The target is a bacterial NIPSNAP family protein.

Target sequence: MTAMSERIFELRTYVTNPGKLAALHRRFREHTLGLFERHGMEVVGFFTPTEGPDAERTLIYLLAFPDRATADQAWQNFRTDPDWIKAKDESEVDGPLMERIESQFLDPTDYSPVR

Starting minibinder sequence: GSESEFTLGITFEELIAKMRAAAENPKEAAALQKHPDYIWYQYEWAVKEIKKASGGKLSDEEIKALAFEKAREVLKKLAKQ

Computed backbone of the complex, before any changes:
């Protein structure tokens, strides 16, 4: 591997329905993190906004993948995992958690300490 | 119930391909690129809700077609923002 290994990143923004952020956090802690590990999906970080109109309903996280094709395959494997399907269904027995989901793929700059 | 019937045999990739093919303008294509997981999520929930409301009287193909149109309406709304 060269000293200038380049990865692709995916920034994901989840905005929950009112009152549902705790359930989303619980799903990440209890299921999603382990499933990301199982499918080789590297987490760079999880964040919540410090302020703003949707701060109490927002989770932001950054994933890293070797390339876009690997990211697409990892997500396909994740989405079809029966453990994920069960965890998602259980978390949503009282209705949908999510009001909005956004995704953006990113290339790191050469000065980024995360690359 | 607790069992997921959210796809009715369609995958995320197949749904997104159908949505891309149905996109009527560049704003819809751009919205789909930013929100593919939300469109899929809306489709999944539409399948659950239509199946429940139909009381077993609709075929899987009828449910999928209605859910597709609901998800397409969401895409159009996102494209106008």
């Amino acid at each position: 591997m060269t000293a200038m290994s380049e990865r692709i990143f995916e920034l994901r923004t989840y905005v929950t329905n009112p009152g549902k952020l705790a359930a989303l956090h619980r799903r990440f802690r209890e299921h999603t993190l382990g499933l990301f590990e199982r499918h080789g999906m590297e987490v760079v970080g999880f964040f919540t906004p410090t302020e703003g109109p949707d701060a109490e309903r927002t989770l932001i996280y950054l994933l890293a993948f070797p390339d876009r094709a690997t990211a697409d395959q990892a997500w396909q494997n994740f989405r079809t995992d029966p453990d994920w399907i069960k965890a998602k269904d259980e978390s949503e027995v009282d209705g949908p958690l999510m009001e909005r989901i956004e995704s953006q793929f990113l290339d790191p700059t050469d000065y980024s300490p995360v690359r | 119930g607790s069992e997921s019937e959210f796809t009715l045999g369609i995958t995320f990739e197949e749904l997104i391909a159908k949505m891309r093919a149905a996109a009527e303008n560049p704003k819809e294509a751009a919205a789909l690129q930013k929100h593919p997981d939300y469109i899929w999520y809306q489709y999944e929930w539409a399948v659950k809700e239509i199946k429940k409301a139909s009381g077993g009287k609709l075929s899987d193909e009828e449910i999928k077609a209605l859910a597709f149109e609901k998800a397409r309406e969401v895409l159009k709304k996102l494209a106008k923002q």

All structures and outcomes described here are computed predictions, and none has been checked by experiment.

## Step 1

How does the binder fare with E3->K/E13->D/E44->D/K48->P?

It comes out far behind in the prediction, so the starting sequence remains the working design. The variant has no reliable placement on the target, leaving the causes to inference. Shorter aspartates may strain the salt bridges from binder E13 to target R79 and from binder E44 to target K88, while proline could distort the binder's second helix.

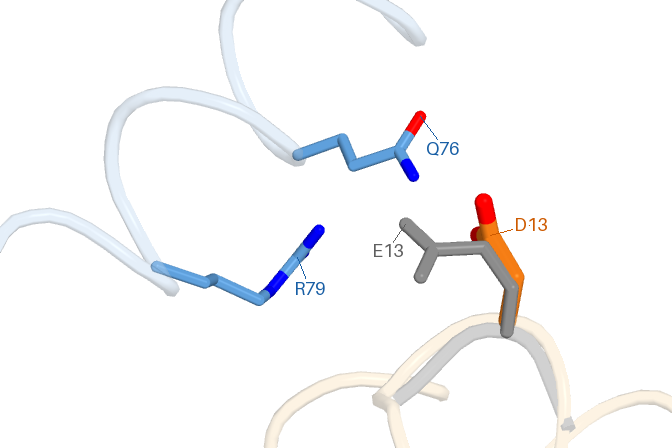
E13->D near target Q76 and R79, overlaid on the earlier pose, with the old side chain gray, the new one orange and target residues blue. In every panel, a dashed line is a polar contact in that particular model; the description keeps to bonds found in a majority of the models.

## Step 2

What does F12->E/D37->E/Y41->I do?

It is predicted to weaken binding greatly, and no convincing complex emerges. Binder Y41, in the second helix, lies against target K88, E92, P96, M98 and I101. It also hydrogen-bonds to E92 and the backbone of L97 and M98, which an isoleucine side chain cannot do. That is a plausible cause, though the other replacements, both beside target R79, may contribute.

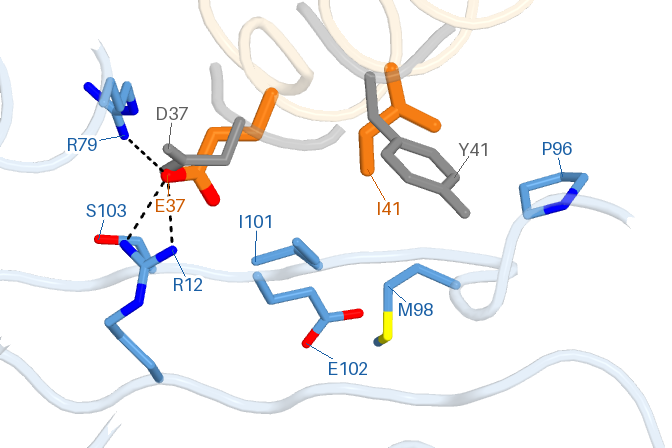
Y41->I and D37->E, with target residues including R12, R79, M98 and I101.

## Step 3

Does E13->Q, in the first helix, make a difference?

The prediction is about level, and the working design keeps E13. Glutamine gives up the salt bridge to target R79 and the packing against Q76, only grazing D72, while binder F6 gains contact with target D89. This salt bridge appears dispensable.

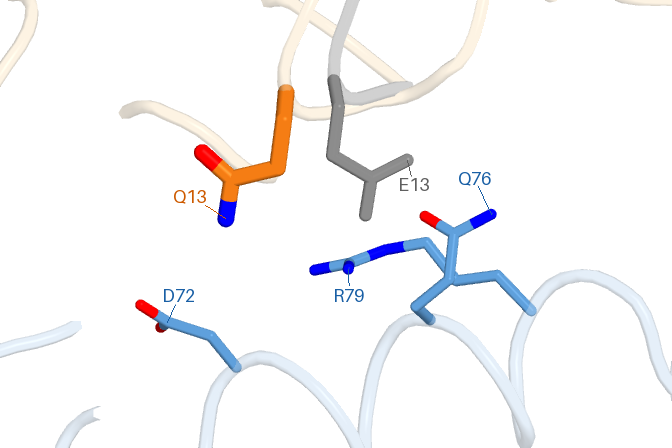
E13->Q beside target D72, Q76 and R79.

## Step 4

What follows from F6->E, in the binder's opening loop?

Predicted binding hardly changes, and F6 stays. The ring rested against target I85, whereas glutamate sits near the similarly charged target D89. A loop may be flexible or exposed enough to soften that repulsion.

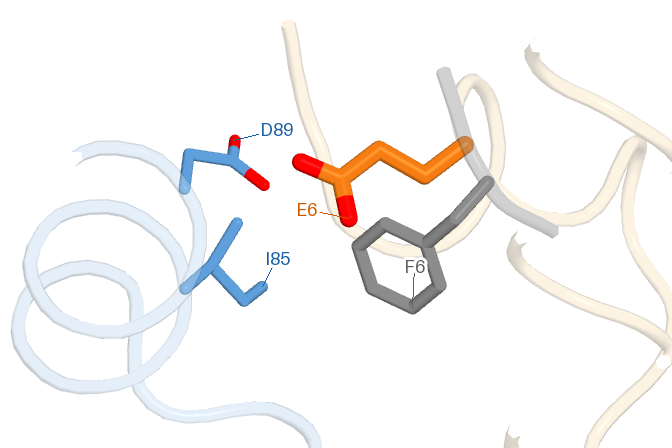
F6->E with target I85 and D89.

## Step 5

Where does F12->Q/E13->Q/K34->A/H35->V leave the design?

It falls far behind in the prediction and is discarded, with no dependable binding position. In the working design, F12 lies against target R79, while K34 and H35 pack against target E102. K34 also forms a backbone-to-backbone hydrogen bond with target S103. Alanine could still make that bond, and E13->Q alone was neutral, so lost side-chain packing is a likelier explanation.

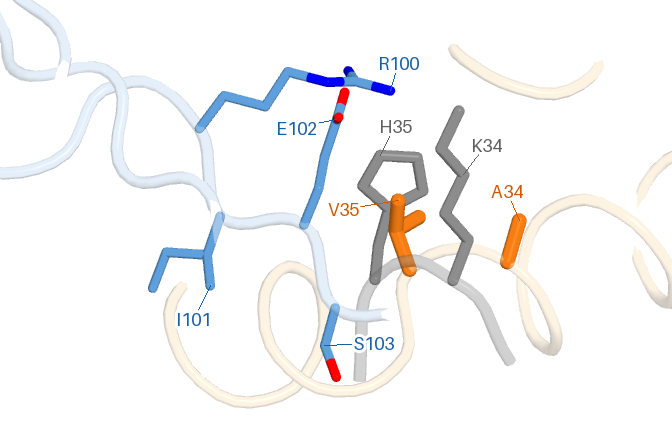
K34->A and H35->V alongside target R100 through S103.

## Step 6

How does E3->L/K34->D/Y41->F/E44->I compare?

Binding is predicted to be much weaker, and the working design stands. The variant's placement is uncertain, but the earlier contacts suggest several liabilities. Binder D34 would bring negative charge toward target E102, binder F41 lacks tyrosine's hydrogen-bonding hydroxyl, and binder I44 cannot form a salt bridge with target K88.

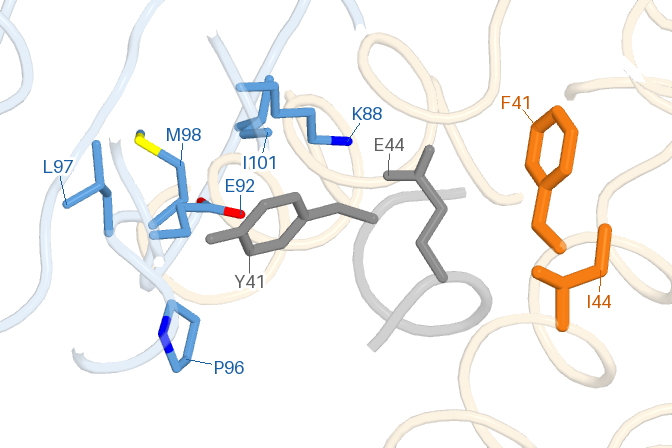
Y41->F and E44->I overlaid on the earlier pose, near target K88, E92, P96 through M98 and I101.

## Step 7

What happens with F12->W, in the first helix?

This variant comes out ahead in the prediction and becomes the working design. Tryptophan packs against target R79 as phenylalanine did, and its broader, electron-rich ring may suit arginine's flat, positive group better. The gain comes even though binder D37 loses its salt bridge to R79 and its contact with target I101.

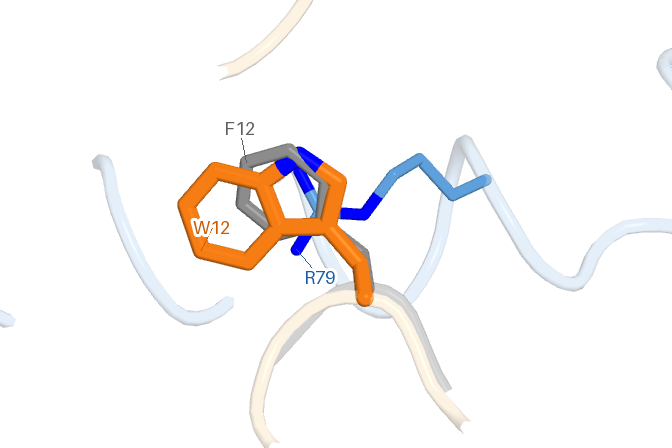
F12->W next to target R79.

## Step 8

What is the effect of K34->R/H35->N/D37->N/Y38->L, all in the second helix?

The set is predicted to weaken binding sharply and is not kept. No trustworthy complex is obtained. Neutralizing binder D37 rules out its salt bridge with target R12, and leucine may cover target E99, R100 and I101 less well than binder Y38. Binder H35's packing against target R100 and E102, and its hydrogen bond to the I101 backbone, are also at risk.

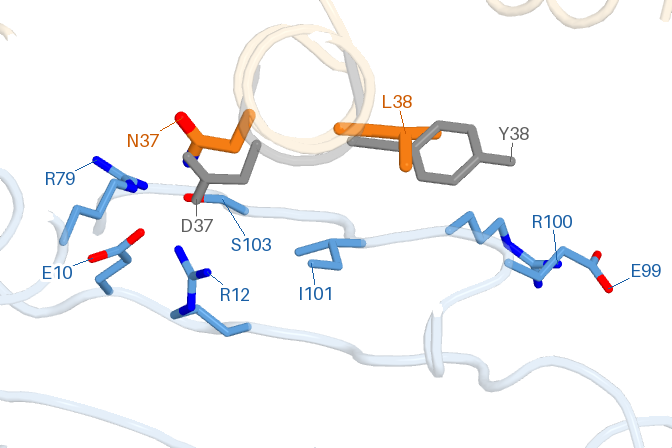
Y38->L and D37->N, with target residues including R12, R79 and E99 through I101.

## Step 9

How does the design respond to E3->L/Y38->F/A65->K?

Binding is predicted to strengthen, and all three replacements carry forward. Binder L3 settles against target I85, a hydrophobic partner that glutamate only brushed. Binder F38 keeps the packing along target E99, R100 and I101 without tyrosine's hydrogen bond to the E99 backbone, suggesting that the ring matters more than the hydroxyl. K65, in the binder's third helix, makes no lasting target contact. Their individual contributions cannot be separated.

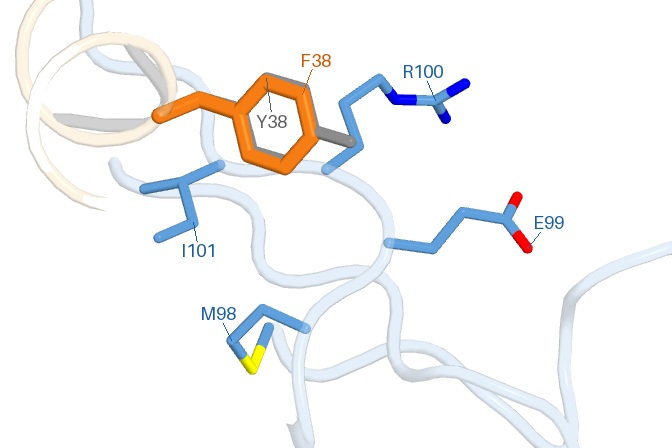
Y38->F beside target M98 through I101.

## Step 10

What comes of E5->I/W12->Y/F38->V?

The variant lands far behind in the prediction and is dropped. Binder Y12 still meets target R79, and position 5 has no steady partner before or after. Binder V38, however, loses the ring's packing along target E99 through I101. Binder K34 also comes away from target E102 and S103, and binder H35 from target R100. Valine, short and poorly suited to helices, may loosen this whole stretch.

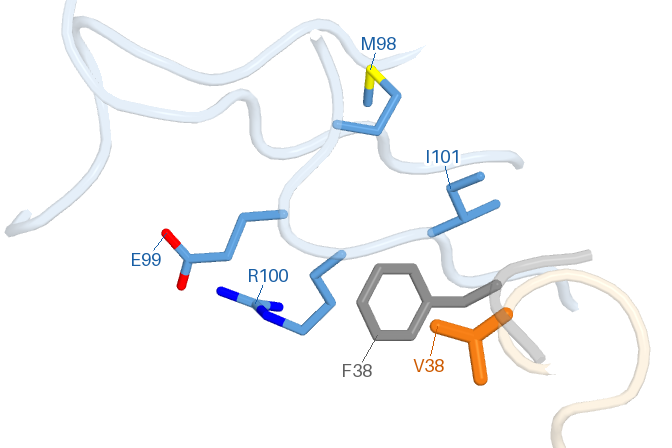
F38->V with target M98 through I101.

## Step 11

Does E13->Q/K34->Q/D37->G shift the prediction?

Yes, it is predicted to weaken binding severely, leaving the working design as it was. The binder finds no well-defined position. Glycine removes binder D37's salt bridge to target R12 and could destabilize the second helix, while K34->Q removes a positive charge beside target E102. Both seem likelier causes than the previously tolerated E13->Q.

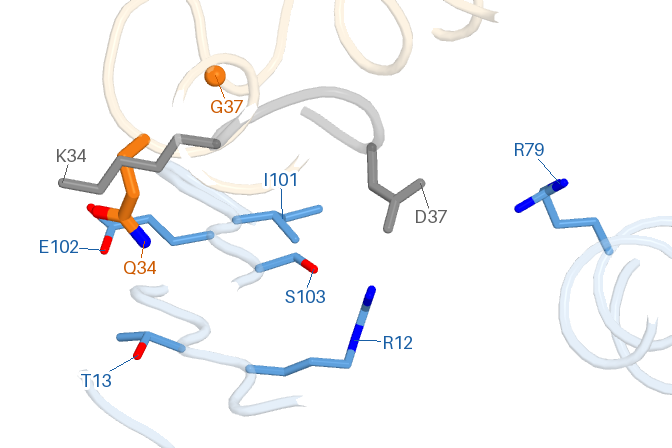
K34->Q and D37->G overlaid on the earlier pose, with target residues including R12, E102 and S103.

## Step 12

How does L3->E/S4->Y/K18->A turn out?

It roughly ties in the prediction and is not adopted. In the binder's loop, E3 contacts target T80 as well as leucine's former partner I85, Y4 reaches T80, and F6 regains contact with I85. Binder position 18 remains without a steady partner. The added contacts bring no evident benefit.

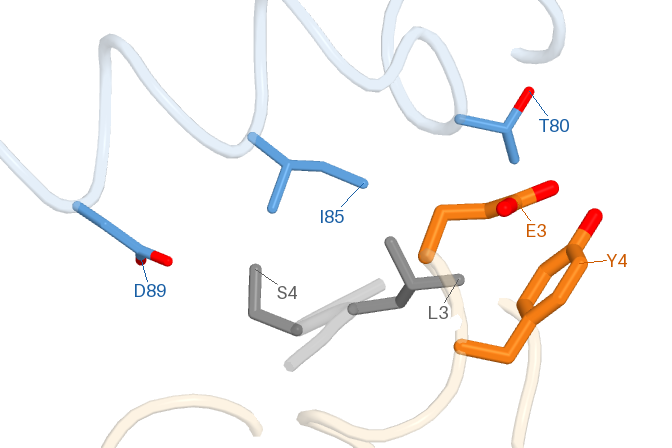
L3->E and S4->Y near target T80, I85 and D89.

## Step 13

What results from F6->H/A23->L/H35->S/P36->A?

The combination comes out ahead in the prediction and becomes the working design. Binder F6 had no consistent partner by this stage, whereas H6 packs against target D89 and hydrogen-bonds to it, a natural pairing of donor and carboxylate. Binder S35 only skims target I101 and E102, giving up histidine's packing and hydrogen bond. Binder positions 23 and 36 make no stable target contact, though replacing proline may affect the second helix. The D89 interaction could explain the gain, but it is not tested alone.

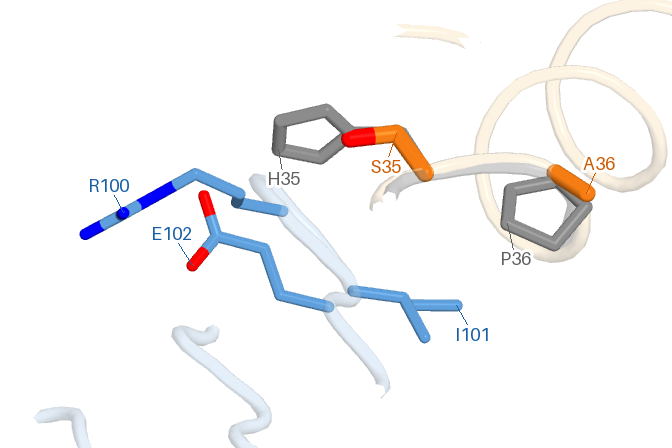
H35->S and P36->A beside target R100, I101 and E102.

## Step 14

What does Y41->F do on its own?

It is predicted to weaken binding greatly, so Y41 stays. Without the hydroxyl, the hydrogen bonds to target E92 and the backbone of L97 and M98 disappear, and the ring packs only against target K88 and I101. Binder W45 also loses its hydrogen bond and packing with E92. The hydroxyl therefore seems to organize this patch, and its removal could have been enough to explain step 6.

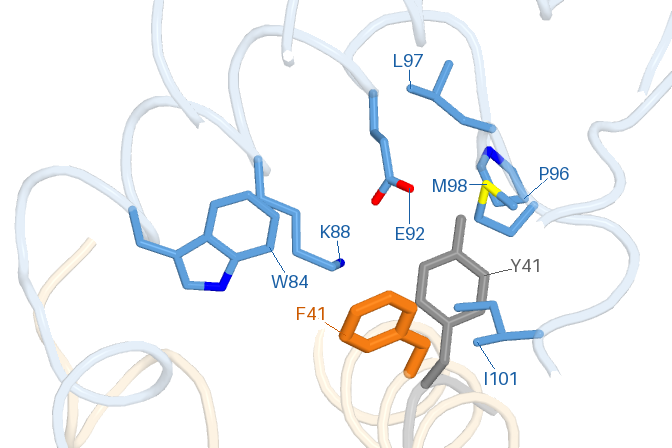
Y41->F among target W84, K88, E92, P96 through M98 and I101.

## Step 15

Where does H6->Q/D37->K/F38->L stand?

The prediction puts it far behind, with no credible binding arrangement, and it is set aside. Lysine would place a positive charge where binder D37 pairs with target R12. Leucine removes the flat ring lying along target E99 through I101, and glutamine may alter the contact with target D89. Any of these could contribute.

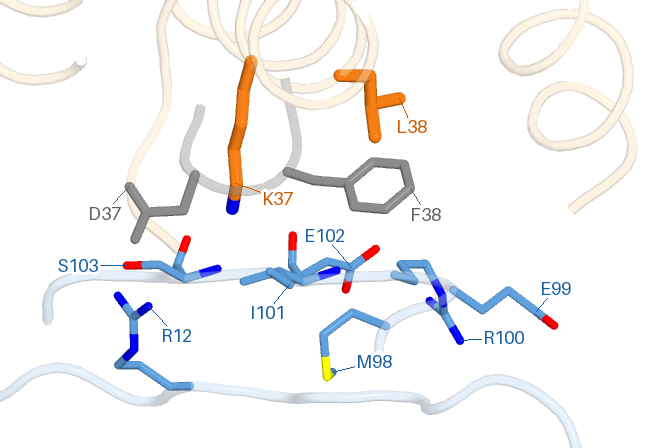
F38->L and D37->K overlaid on the earlier pose, near target R12 and M98 through S103.

## Step 16

How does L3->M/E13->D/Q33->S/E44->F fare?

Predicted binding weakens by a wide margin, and the working design is retained. The variant cannot be placed reliably, so the cause is unresolved. Phenylalanine cannot maintain binder E44's salt bridge with target K88, and methionine may fit target T80 and I85 differently from leucine. Binder E13 tolerated glutamine earlier, though aspartate is shorter, and binder Q33 only grazed target S103.

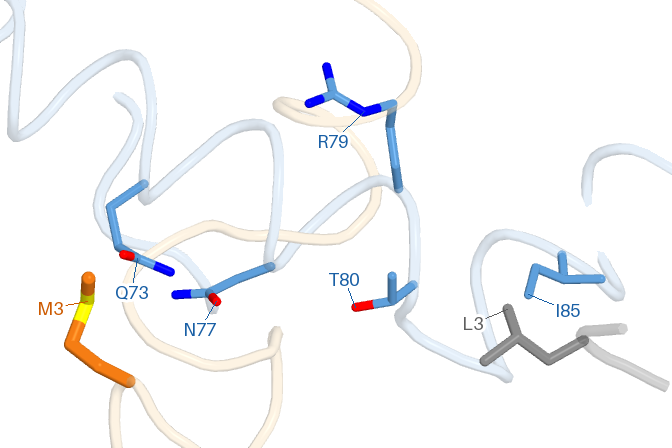
L3->M overlaid on the earlier pose, with target residues including T80 and I85.

## The resulting design

The best design overall comes from step 13 and is far ahead of the start in the prediction, with a confidently modelled interface. It carries E3->L/F6->H/F12->W/A23->L/H35->S/P36->A/Y38->F/A65->K.

Final sequence: GSLSEHTLGITWEELIAKMRAALENPKEAAALQKSADFIWYQYEWAVKEIKKASGGKLSDEEIKKLAFEKAREVLKKLAKQ

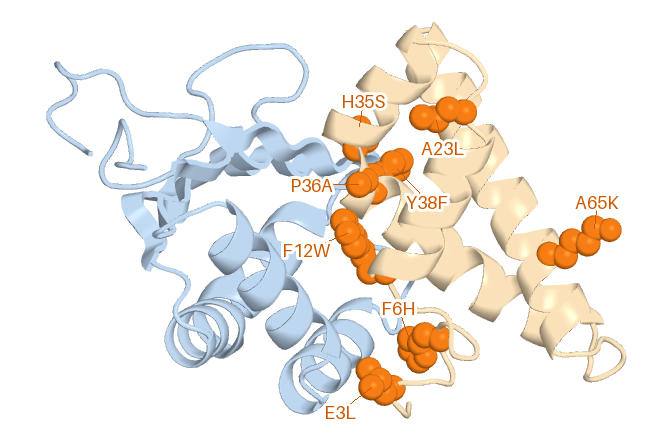
The final complex, with the target pale blue, the binder pale orange and side chains that differ from the start as orange spheres.

## What this target wants from a binder

The predictions favor an interface centered on the binder's second helix. The clearest preference is tyrosine at 41, hydrogen-bonding to target E92 and the L97 and M98 backbone, with binder W45 alongside against target E92, G95 and P96. In the first helix, tryptophan at 12 is favored over phenylalanine against target R79.

Evidence from combined replacements is less direct. It favors an aromatic ring at binder position 38 along target E99 through I101, aspartate at 37 facing target R12, glutamate at 44 facing target K88, and lysine at 34 beside target E102, its backbone bonded to S103. The binder's opening loop is more tolerant, although L3 against target I85 and H6 against target D89 each belong to a favorable set. Binder E13 can lose its charge at little predicted cost.

Above all, the predictions argue against removing the hydroxyl of binder Y41. They also disfavor combinations that put leucine or valine at 38, alter the acidic side chains at 37 or 44, or introduce glycine or proline into the second helix.